The starting design is a 118-residue nanobody set against a bacterial GYD domain-containing protein, lying mainly across two of the target's helices. All structures and binding outcomes described here come from computational prediction, not from measurement.

Target sequence: MAHYLVQASYTSGSWATQIKDPQNRIEQVGKMFAAKGIKFLCGFYSFGKYDICFIAEGPDNPTMASALIAAGAGGALSKMHTTVLMTPEEGLEAIKAAGSVEYRPPGS

Starting nanobody: QVQLVESGGGLVQAGGSLRLSCAASGSTASIFDEGWYRQAPGKERELVAAIDLSTGRTYYADSVKGRFTISRDNAKNTVYLQMNSLKPEDTAVYYCAALDFMTARIYWGQGTQVTVSS

This is the structural model for those sequences.
């Protein structure tokens, strides 16, 4: 399973629509992404550089990308940034493996 | 606007089978997926199975894999859920849903009761 931090912002038109029809759209997106095999771990409004953020777990990168492309194709989002995450266990594994990597400075 | 009409629910003994149907009508231009969700008393509505309308790809919750099959008849705009080897834990109200990723909106049917007796 892979983990992702997704940050996104809505267009002004999307916000105008949301004001007229307020809903917990983060919760709804969570149910929609479940249909793609993606589990929302948490979701928040951020109202800064991005308007929303969530952390999700999915089976692989193509599955997550497909869900994000579908969401973006709807035209409600003005920007989106996705960061692939590692668990602390994965990070520790990488740190341990780095100790066995031999590095020789160039210009010997 | 999308309207969804479920049918096929009922009472069945454990180990039995049911087939749910969901007929869709109205505008579906922005609908990418259809699926079945269920809600047991005191629990949140959860995904059971989903189908991508353009590719035919399917997804199943772990609790129903190998027992339930989602399928679609494009000519009839109807999505089916074949439920085999039913268990008492499958007892719930089953809702058909159409997923509009463009507006992040879910269109729900009215629900059909499925009761599995031991």
């Amino acid at each position: 399973m892979a983990h992702y931090l997704v940050q996104a912002s809505y267009t002004s038109g999307s916000w105008a629509t949301q004001i007229k029809d307020p809903q917990n759209r983060i919760e709804q997106v969570g149910k929609m992404f479940a249909a793609k095999g993606i589990k929302f771990l948490c979701g928040f409004y951020s109202f800064g550089k991005y308007d929303i953020c969530f952390i999700a777990e999915g089976p692989d990168n193509p599955t997550m990308a497909s869900a994000l492309i579908a969401a973006g194709a709807g035209g409600a989002l003005s920007k989106m940034h996705t960061t692939v995450l590692m668990t602390p266990e994965e990070g520790l594994e990488a740190i341990k493996a780095a100790g066995s990597v031999e590095y020789r400075p160039p210009g010997s | 606007q999308v309207q969804l009409v479920e049918s096929g629910g009922g009472l069945v003994q454990a180990g039995g089978s049911l087939r749910l149907s969901c007929a869709a009508s109205g505008s579906t231009a922005s609908i990418f997926d259809e699926g079945w969700y269920r809600q047991a008393p005191g629990k949140e509505r959860e995904l059971v199975a989903a189908i991508d309308l353009s590719t035919g790809r399917t997804y199943y919750a772990d609790s129903v894999k190998g027992r339930f099959t989602i399928s679609r008849d494009n000519a009839k705009n109807t999505v089916y859920l074949q439920m085999n080897s039913l268990k008492p834990e499958d007892t719930a109200v089953y809702y058909c849903a159409a997923l509009d990723f463009m507006t992040a909106r879910i269109y729900w049917g009215q629900g059909t009761q499925v009761t599995v007796s031991s």

Residues are numbered sequentially along each chain, without an antibody numbering scheme. The binder's D33 (CDR1) and D52 (CDR2) both form salt bridges with target K36. In CDR3, L99, F101 and I106 gather around target M32, while M102 touches target G74. The binder's L47, A50 and Y59 cover target A35, and its F32 rests on target A70. From the framework, W108 lies against target K31 and Y37 hydrogen bonds to that residue's backbone. Each round modifies the incumbent, the best design so far, and is compared with it.

## Round 1: position 33

Swapping D to E at position 33 in CDR1 is expected to reduce affinity sharply. The aspartate pairs with target K36, whereas the glutamate variant has no reliable pose. The charge is unchanged, so the extra methylene may put the carboxylate in the wrong place. D33 stays.

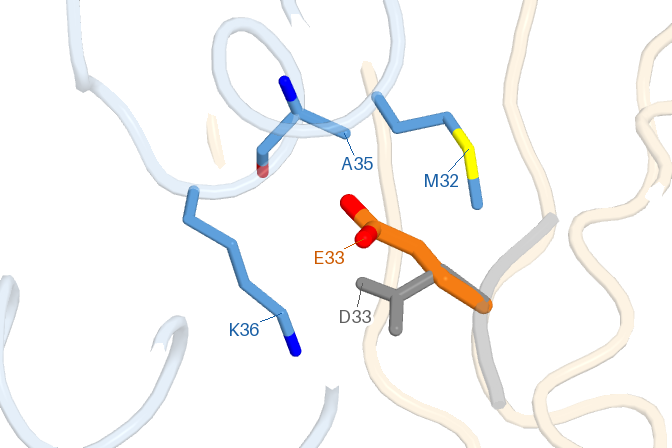
D to E at position 33 near target M32, A35 and K36, with the variant laid onto the earlier pose, the old side chain gray, the new one orange and target residues blue. These views use one predicted model apiece and draw its polar contacts as dashes; the discussion ignores those that don't recur across predictions.

## Round 2: position 52

With D to E at position 52 in CDR2, predicted affinity is about the same. Glutamate keeps the salt bridge to target K36, suggesting that this side of the lysine can accommodate a longer acid. The incumbent keeps D52.

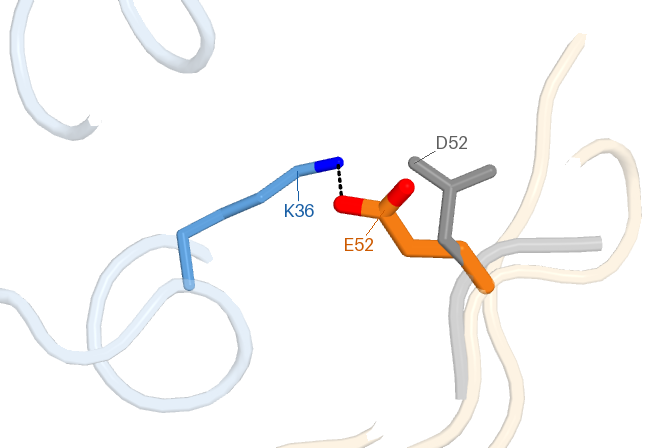
D to E at position 52, beside target K36.

## Round 3: positions 32 and 50

Combining F to L at position 32 in CDR1 with A to F at position 50 in CDR2 is expected to hurt. The original residues sit against target A70 and A35 respectively, and the variant cannot be placed with confidence. A ring may crowd the space that alanine fills, but the two effects cannot be separated. Neither swap is kept.

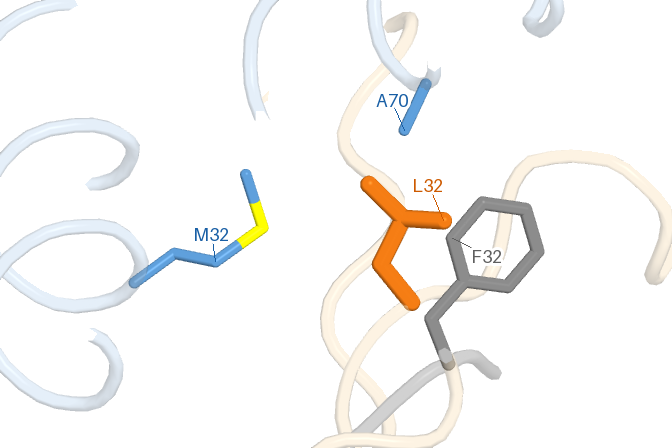
F to L at position 32, with target M32 and A70.

## Round 4: position 101

F to Y at position 101 in CDR3 is predicted to diminish binding. The phenylalanine nestles among target M32, F33, K36 and A70, while the tyrosine variant finds no dependable pose. An added hydroxyl may be hard to fit with the ring seated this way. F101 remains.

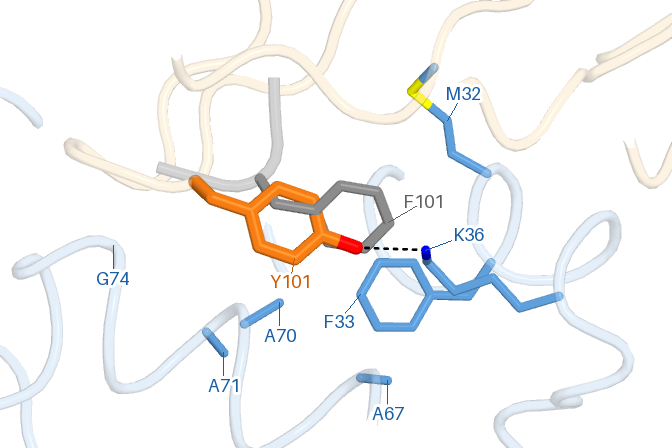
F to Y at position 101, among target residues including M32, F33, K36 and A70.

## Round 5: position 32

After F to K at position 32, predicted affinity is higher. The ring's contact with target A70 disappears, and the lysine makes no lasting contact of its own. The contacts do not explain the gain, though they suggest the ring is dispensable here. This variant becomes the incumbent.

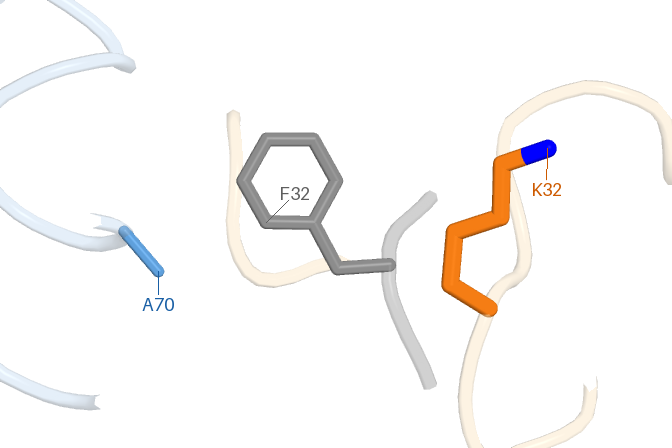
F to K at position 32, near target A70.

## Round 6: position 99

The swap of L to F at position 99 in CDR3 is expected to reduce affinity. Leucine touches target M32. Phenylalanine keeps that contact and reaches target A35, but the binder's L47 loses its own hold on A35. In this setting the larger side chain may displace a neighbour more than it adds useful packing. L99 stays.

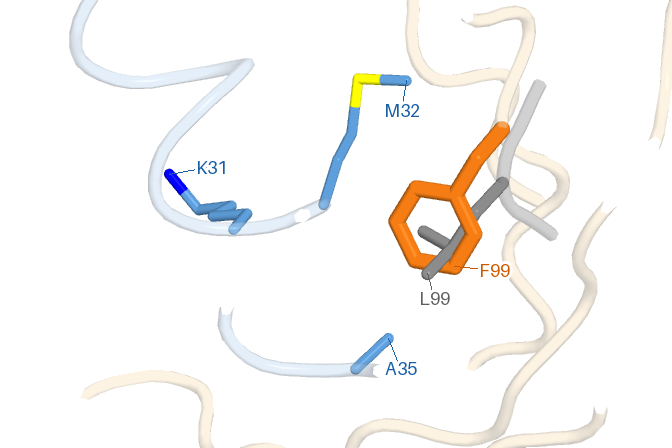
L to F at position 99, with target K31, M32 and A35.

## Round 7: positions 59, 104 and 106

This round swaps Y to H at position 59 in CDR2, along with A to V at position 104 and I to F at position 106 in CDR3. The modelled interface improves. H59 touches target A35, K36 and G37, where the incumbent's tyrosine reaches only G37. V104 sits firmly against target Q28, V29 and M32, which alanine merely grazes. F106 retains target K31 and M32 but gives up Q28.

Elsewhere, binder R57 gains a salt bridge to target D60, while the framework's Y37 loses its hydrogen bond and L47 leaves target A34 and A35. Fuller packing by the loops plausibly outweighs those losses, although no single swap can take the credit. All three are carried forward.

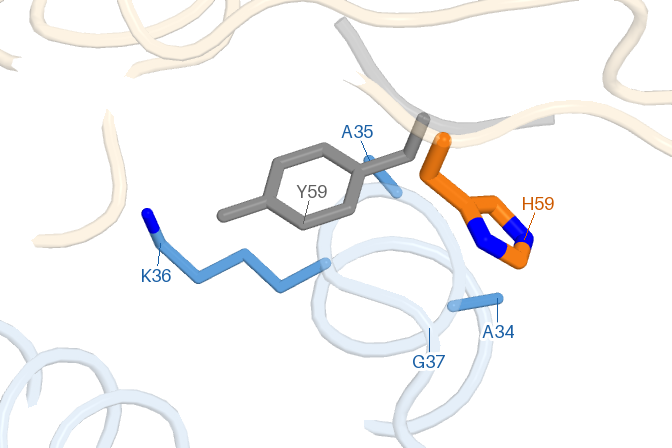
Y to H at position 59, with target A34, A35, K36 and G37.

## Round 8: position 33

Changing D to L at position 33 is predicted to diminish binding greatly. The salt bridge to target K36 goes, and the binder adopts a different pose with leucine against target M32, F33 and K36. Nonpolar contact seems a poor substitute for the charge pair. Taken with round 1, this suggests that both aspartate's charge and its length matter, and it is retained.

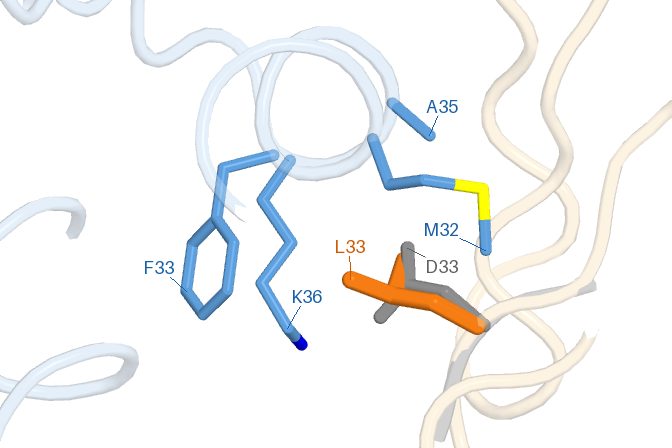
D to L at position 33 near target M32, F33, A35 and K36, with the old binder laid onto the new pose.

## Round 9: positions 101 and 102

With F to L at position 101 and M to I at position 102, both in CDR3, the modelled interface deteriorates badly. In the incumbent, F101 contacts target M32, F33, K36 and A67, and M102 lies on target A73 and G74. No trustworthy pose emerges for the variant. Losing the broad ring or stiffening its neighbour with a branched side chain could each be responsible. Both swaps are dropped.

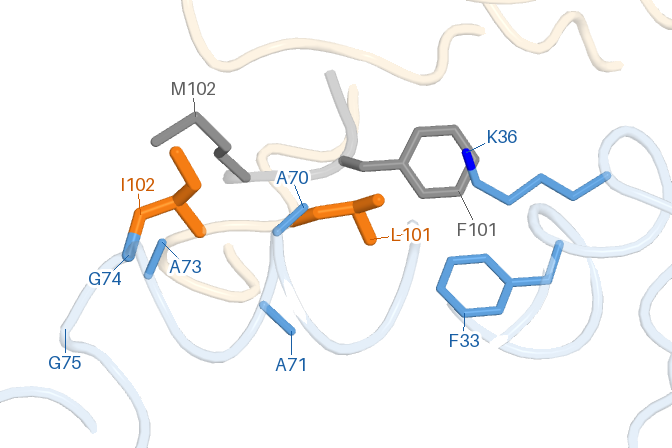
F to L at position 101 and M to I at position 102, with target residues including F33, K36, A70, A73 and G74.

## Round 10: position 99

L to F at position 99, now made on the current incumbent, is expected to enhance affinity. The ring keeps leucine's contact with target M32 and adds Q28, and the pose shifts. Binder F101 moves off target F33 and K36 onto A70 and A71, and binder T103 gains a backbone hydrogen bond to target R25. The bridge from binder R57 to target D60 is lost.

The same swap was expected to hurt in round 6. The three intervening changes apparently let the ring settle toward Q28 instead of A35, so a swap's value can depend on its neighbours. F99 joins the incumbent.

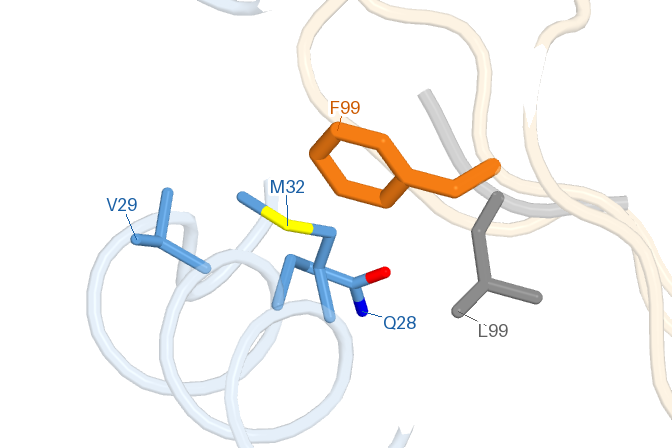
L to F at position 99 near target Q28, V29 and M32, with the old binder laid onto the new pose.

## Round 11: positions 101 and 105

Predicted affinity is much lower with F to S at position 101 and R to T at position 105 in CDR3. F101 spans target M32, A70 and A71, whereas serine only brushes A70, G74 and A76. R105 forms a salt bridge with target D21 and lies along Q23 and Q28; threonine offers just a hydrogen bond to Q23. Both lost packing and lost charge pairing probably contribute. The incumbent stands.

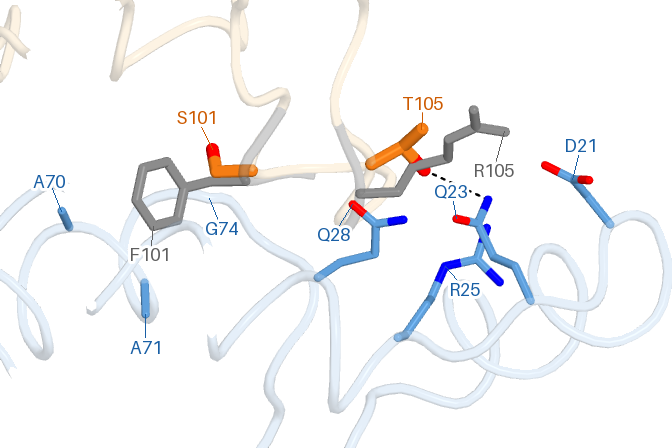
F to S at position 101 and R to T at position 105, with target residues including D21, Q23, Q28, A70 and A71.

## Round 12: position 105

On its own, R to Y at position 105 is expected to hurt. Tyrosine still touches target Q28 but loses Q23 and the salt bridge to D21. Bulk alone evidently does not replace a long, positive side chain reaching toward this acidic loop residue. R105 is kept.

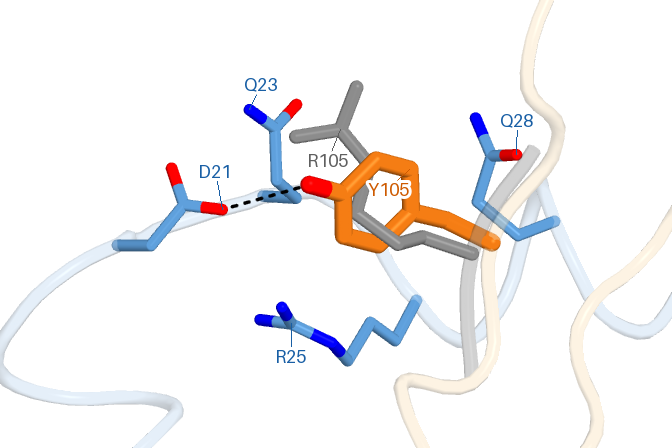
R to Y at position 105, with target D21, Q23, R25 and Q28.

## Round 13: positions 52 and 99

Pairing D to L at position 52 with F to H at position 99 is expected to reduce affinity severely. The variant has no convincing pose. One swap removes an acid from target K36, and the other puts a smaller, more polar ring where phenylalanine covers target Q28 and M32. Either could account for the drop, and neither is adopted.

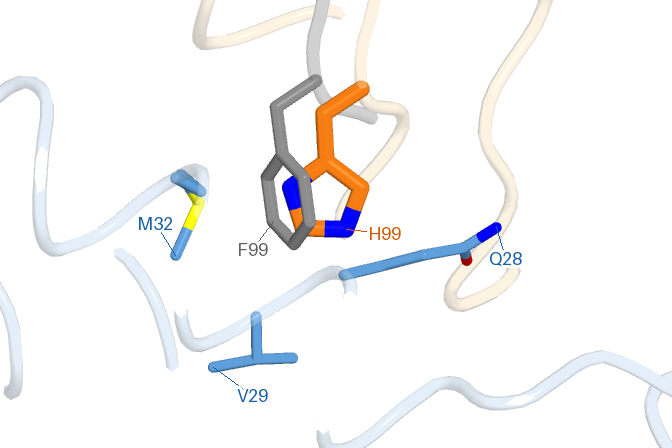
F to H at position 99, with target Q28, V29 and M32.

## Round 14: position 106

The modelled interface deteriorates markedly when F goes to L at position 106. Leucine preserves the backbone hydrogen bond to target Q28 and the contact with K31, but its side chain touches Q28 instead of M32. Nearby, binder F99 trades target Q28 for V29, V104 leaves target R25, and R105 leaves target Q28. A new contact between binder W108 and target K31 does not make up for this. The ring probably both covers M32 and steadies CDR3, so F106 stays.

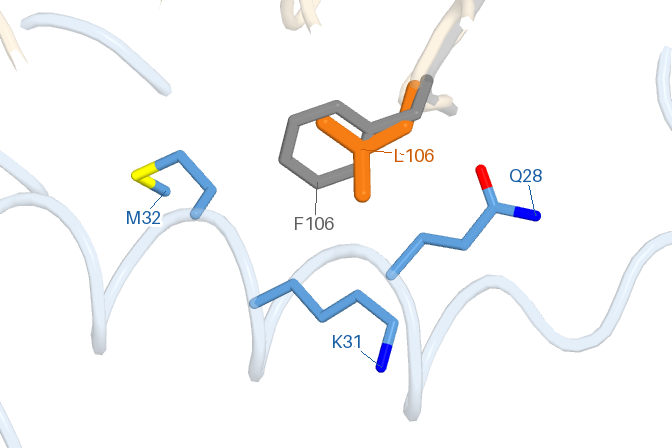
F to L at position 106, with target Q28, K31 and M32.

## Round 15: positions 32 and 101

Together, K to F at position 32 and F to Y at position 101 are predicted to boost binding. The restored F32 rests on target A70 and A73, where lysine has no stable contact. Y101 keeps the phenylalanine's contacts with target M32, A70 and A71.

Each swap runs against an earlier result, from rounds 5 and 4 respectively. The shifted pose may offer F32 a better seat and leave room for the hydroxyl, but their separate contributions are unknown. Both enter the incumbent.

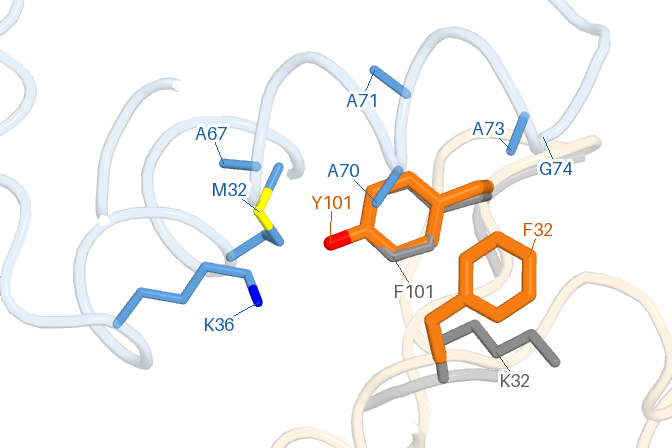
F to Y at position 101 and K to F at position 32, with target residues including M32, A70, A71 and A73.

## Round 16: position 102

M to K at position 102 leaves predicted affinity essentially unchanged. Methionine lies on target G75, while lysine only skims G74 and A76. This contact at the end of the helix appears to contribute little in the present pose. M102 remains.

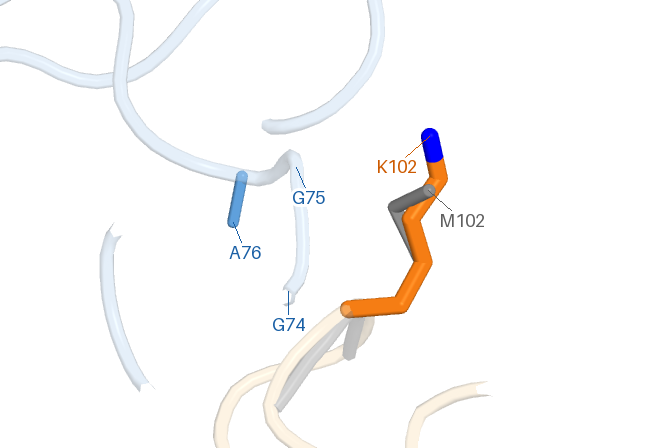
M to K at position 102, with target G74, G75 and A76.

## Round 17: position 59

Swapping H to N at position 59 is expected to make little difference. Histidine's packing against target A35 and G37 gives way to a hydrogen bond with the backbone of A35, apparently an even trade. The incumbent retains H59.

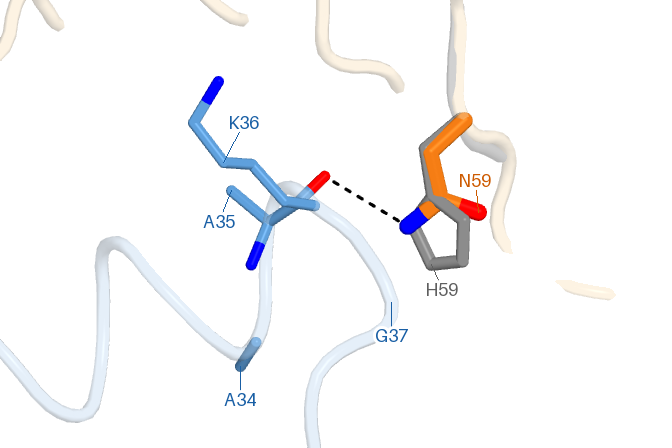
H to N at position 59, with target A34, A35, K36 and G37.

## Round 18: position 52

For D to V at position 52, predicted affinity is far lower. Valine cannot form the salt bridge to target K36, and no pose is well supported. With glutamate tolerated and the leucine-containing variant also faring poorly, negative charge looks like the requirement here. D52 stays.

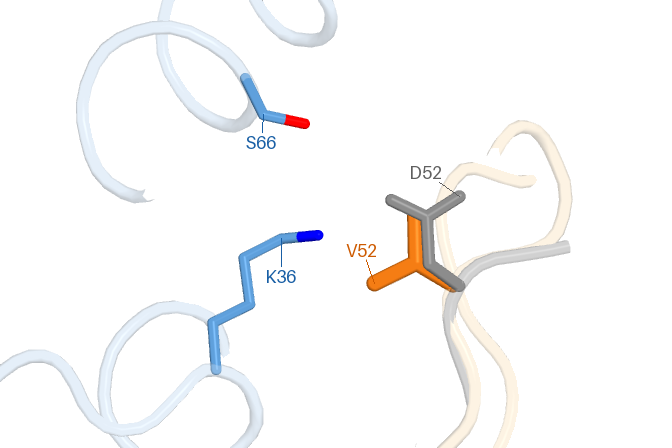
D to V at position 52 near target K36 and S66, with the variant laid onto the earlier pose.

## The final design

The best design overall comes from round 15. Its predicted affinity is much higher than that of the start, and its interface is modelled with confidence. It carries H59, F99, Y101, V104 and F106, with position 32 back at its original phenylalanine.

Final nanobody: QVQLVESGGGLVQAGGSLRLSCAASGSTASIFDEGWYRQAPGKERELVAAIDLSTGRTHYADSVKGRFTISRDNAKNTVYLQMNSLKPEDTAVYYCAAFDYMTVRFYWGQGTQVTVSS

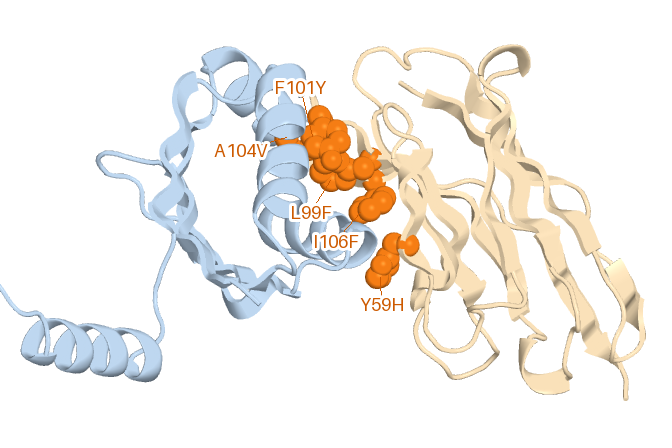
The whole final complex, with the target pale blue, the binder pale orange and side chains that differ from the start as orange spheres.

## What this target wants

The predictions favor two acids flanking target K36: aspartate at binder position 33, and aspartate or glutamate at 52. Arginine at 105 provides another charged anchor by reaching target D21.

Around target M32, they favor aromatic rings from CDR3: phenylalanine at 99 and 106, and phenylalanine or tyrosine at 101, which also covers target A70 and A71. Binder F32 extends that coverage to target A73, while V104 and the backbone of T103 engage target R25. The preferences at 32, 99 and 101 depend on the surrounding residues and the pose. Positions 59 and 102 are more permissive, accepting asparagine and lysine respectively.

The predictions argue against nonpolar replacements for either acid, a longer acid at 33, loss of the positive charge at 105, and leucine at 106. Smaller residues in place of the rings at 99 and 101, and a bulky one at 50, also look unfavorable, though these are seen only alongside other swaps.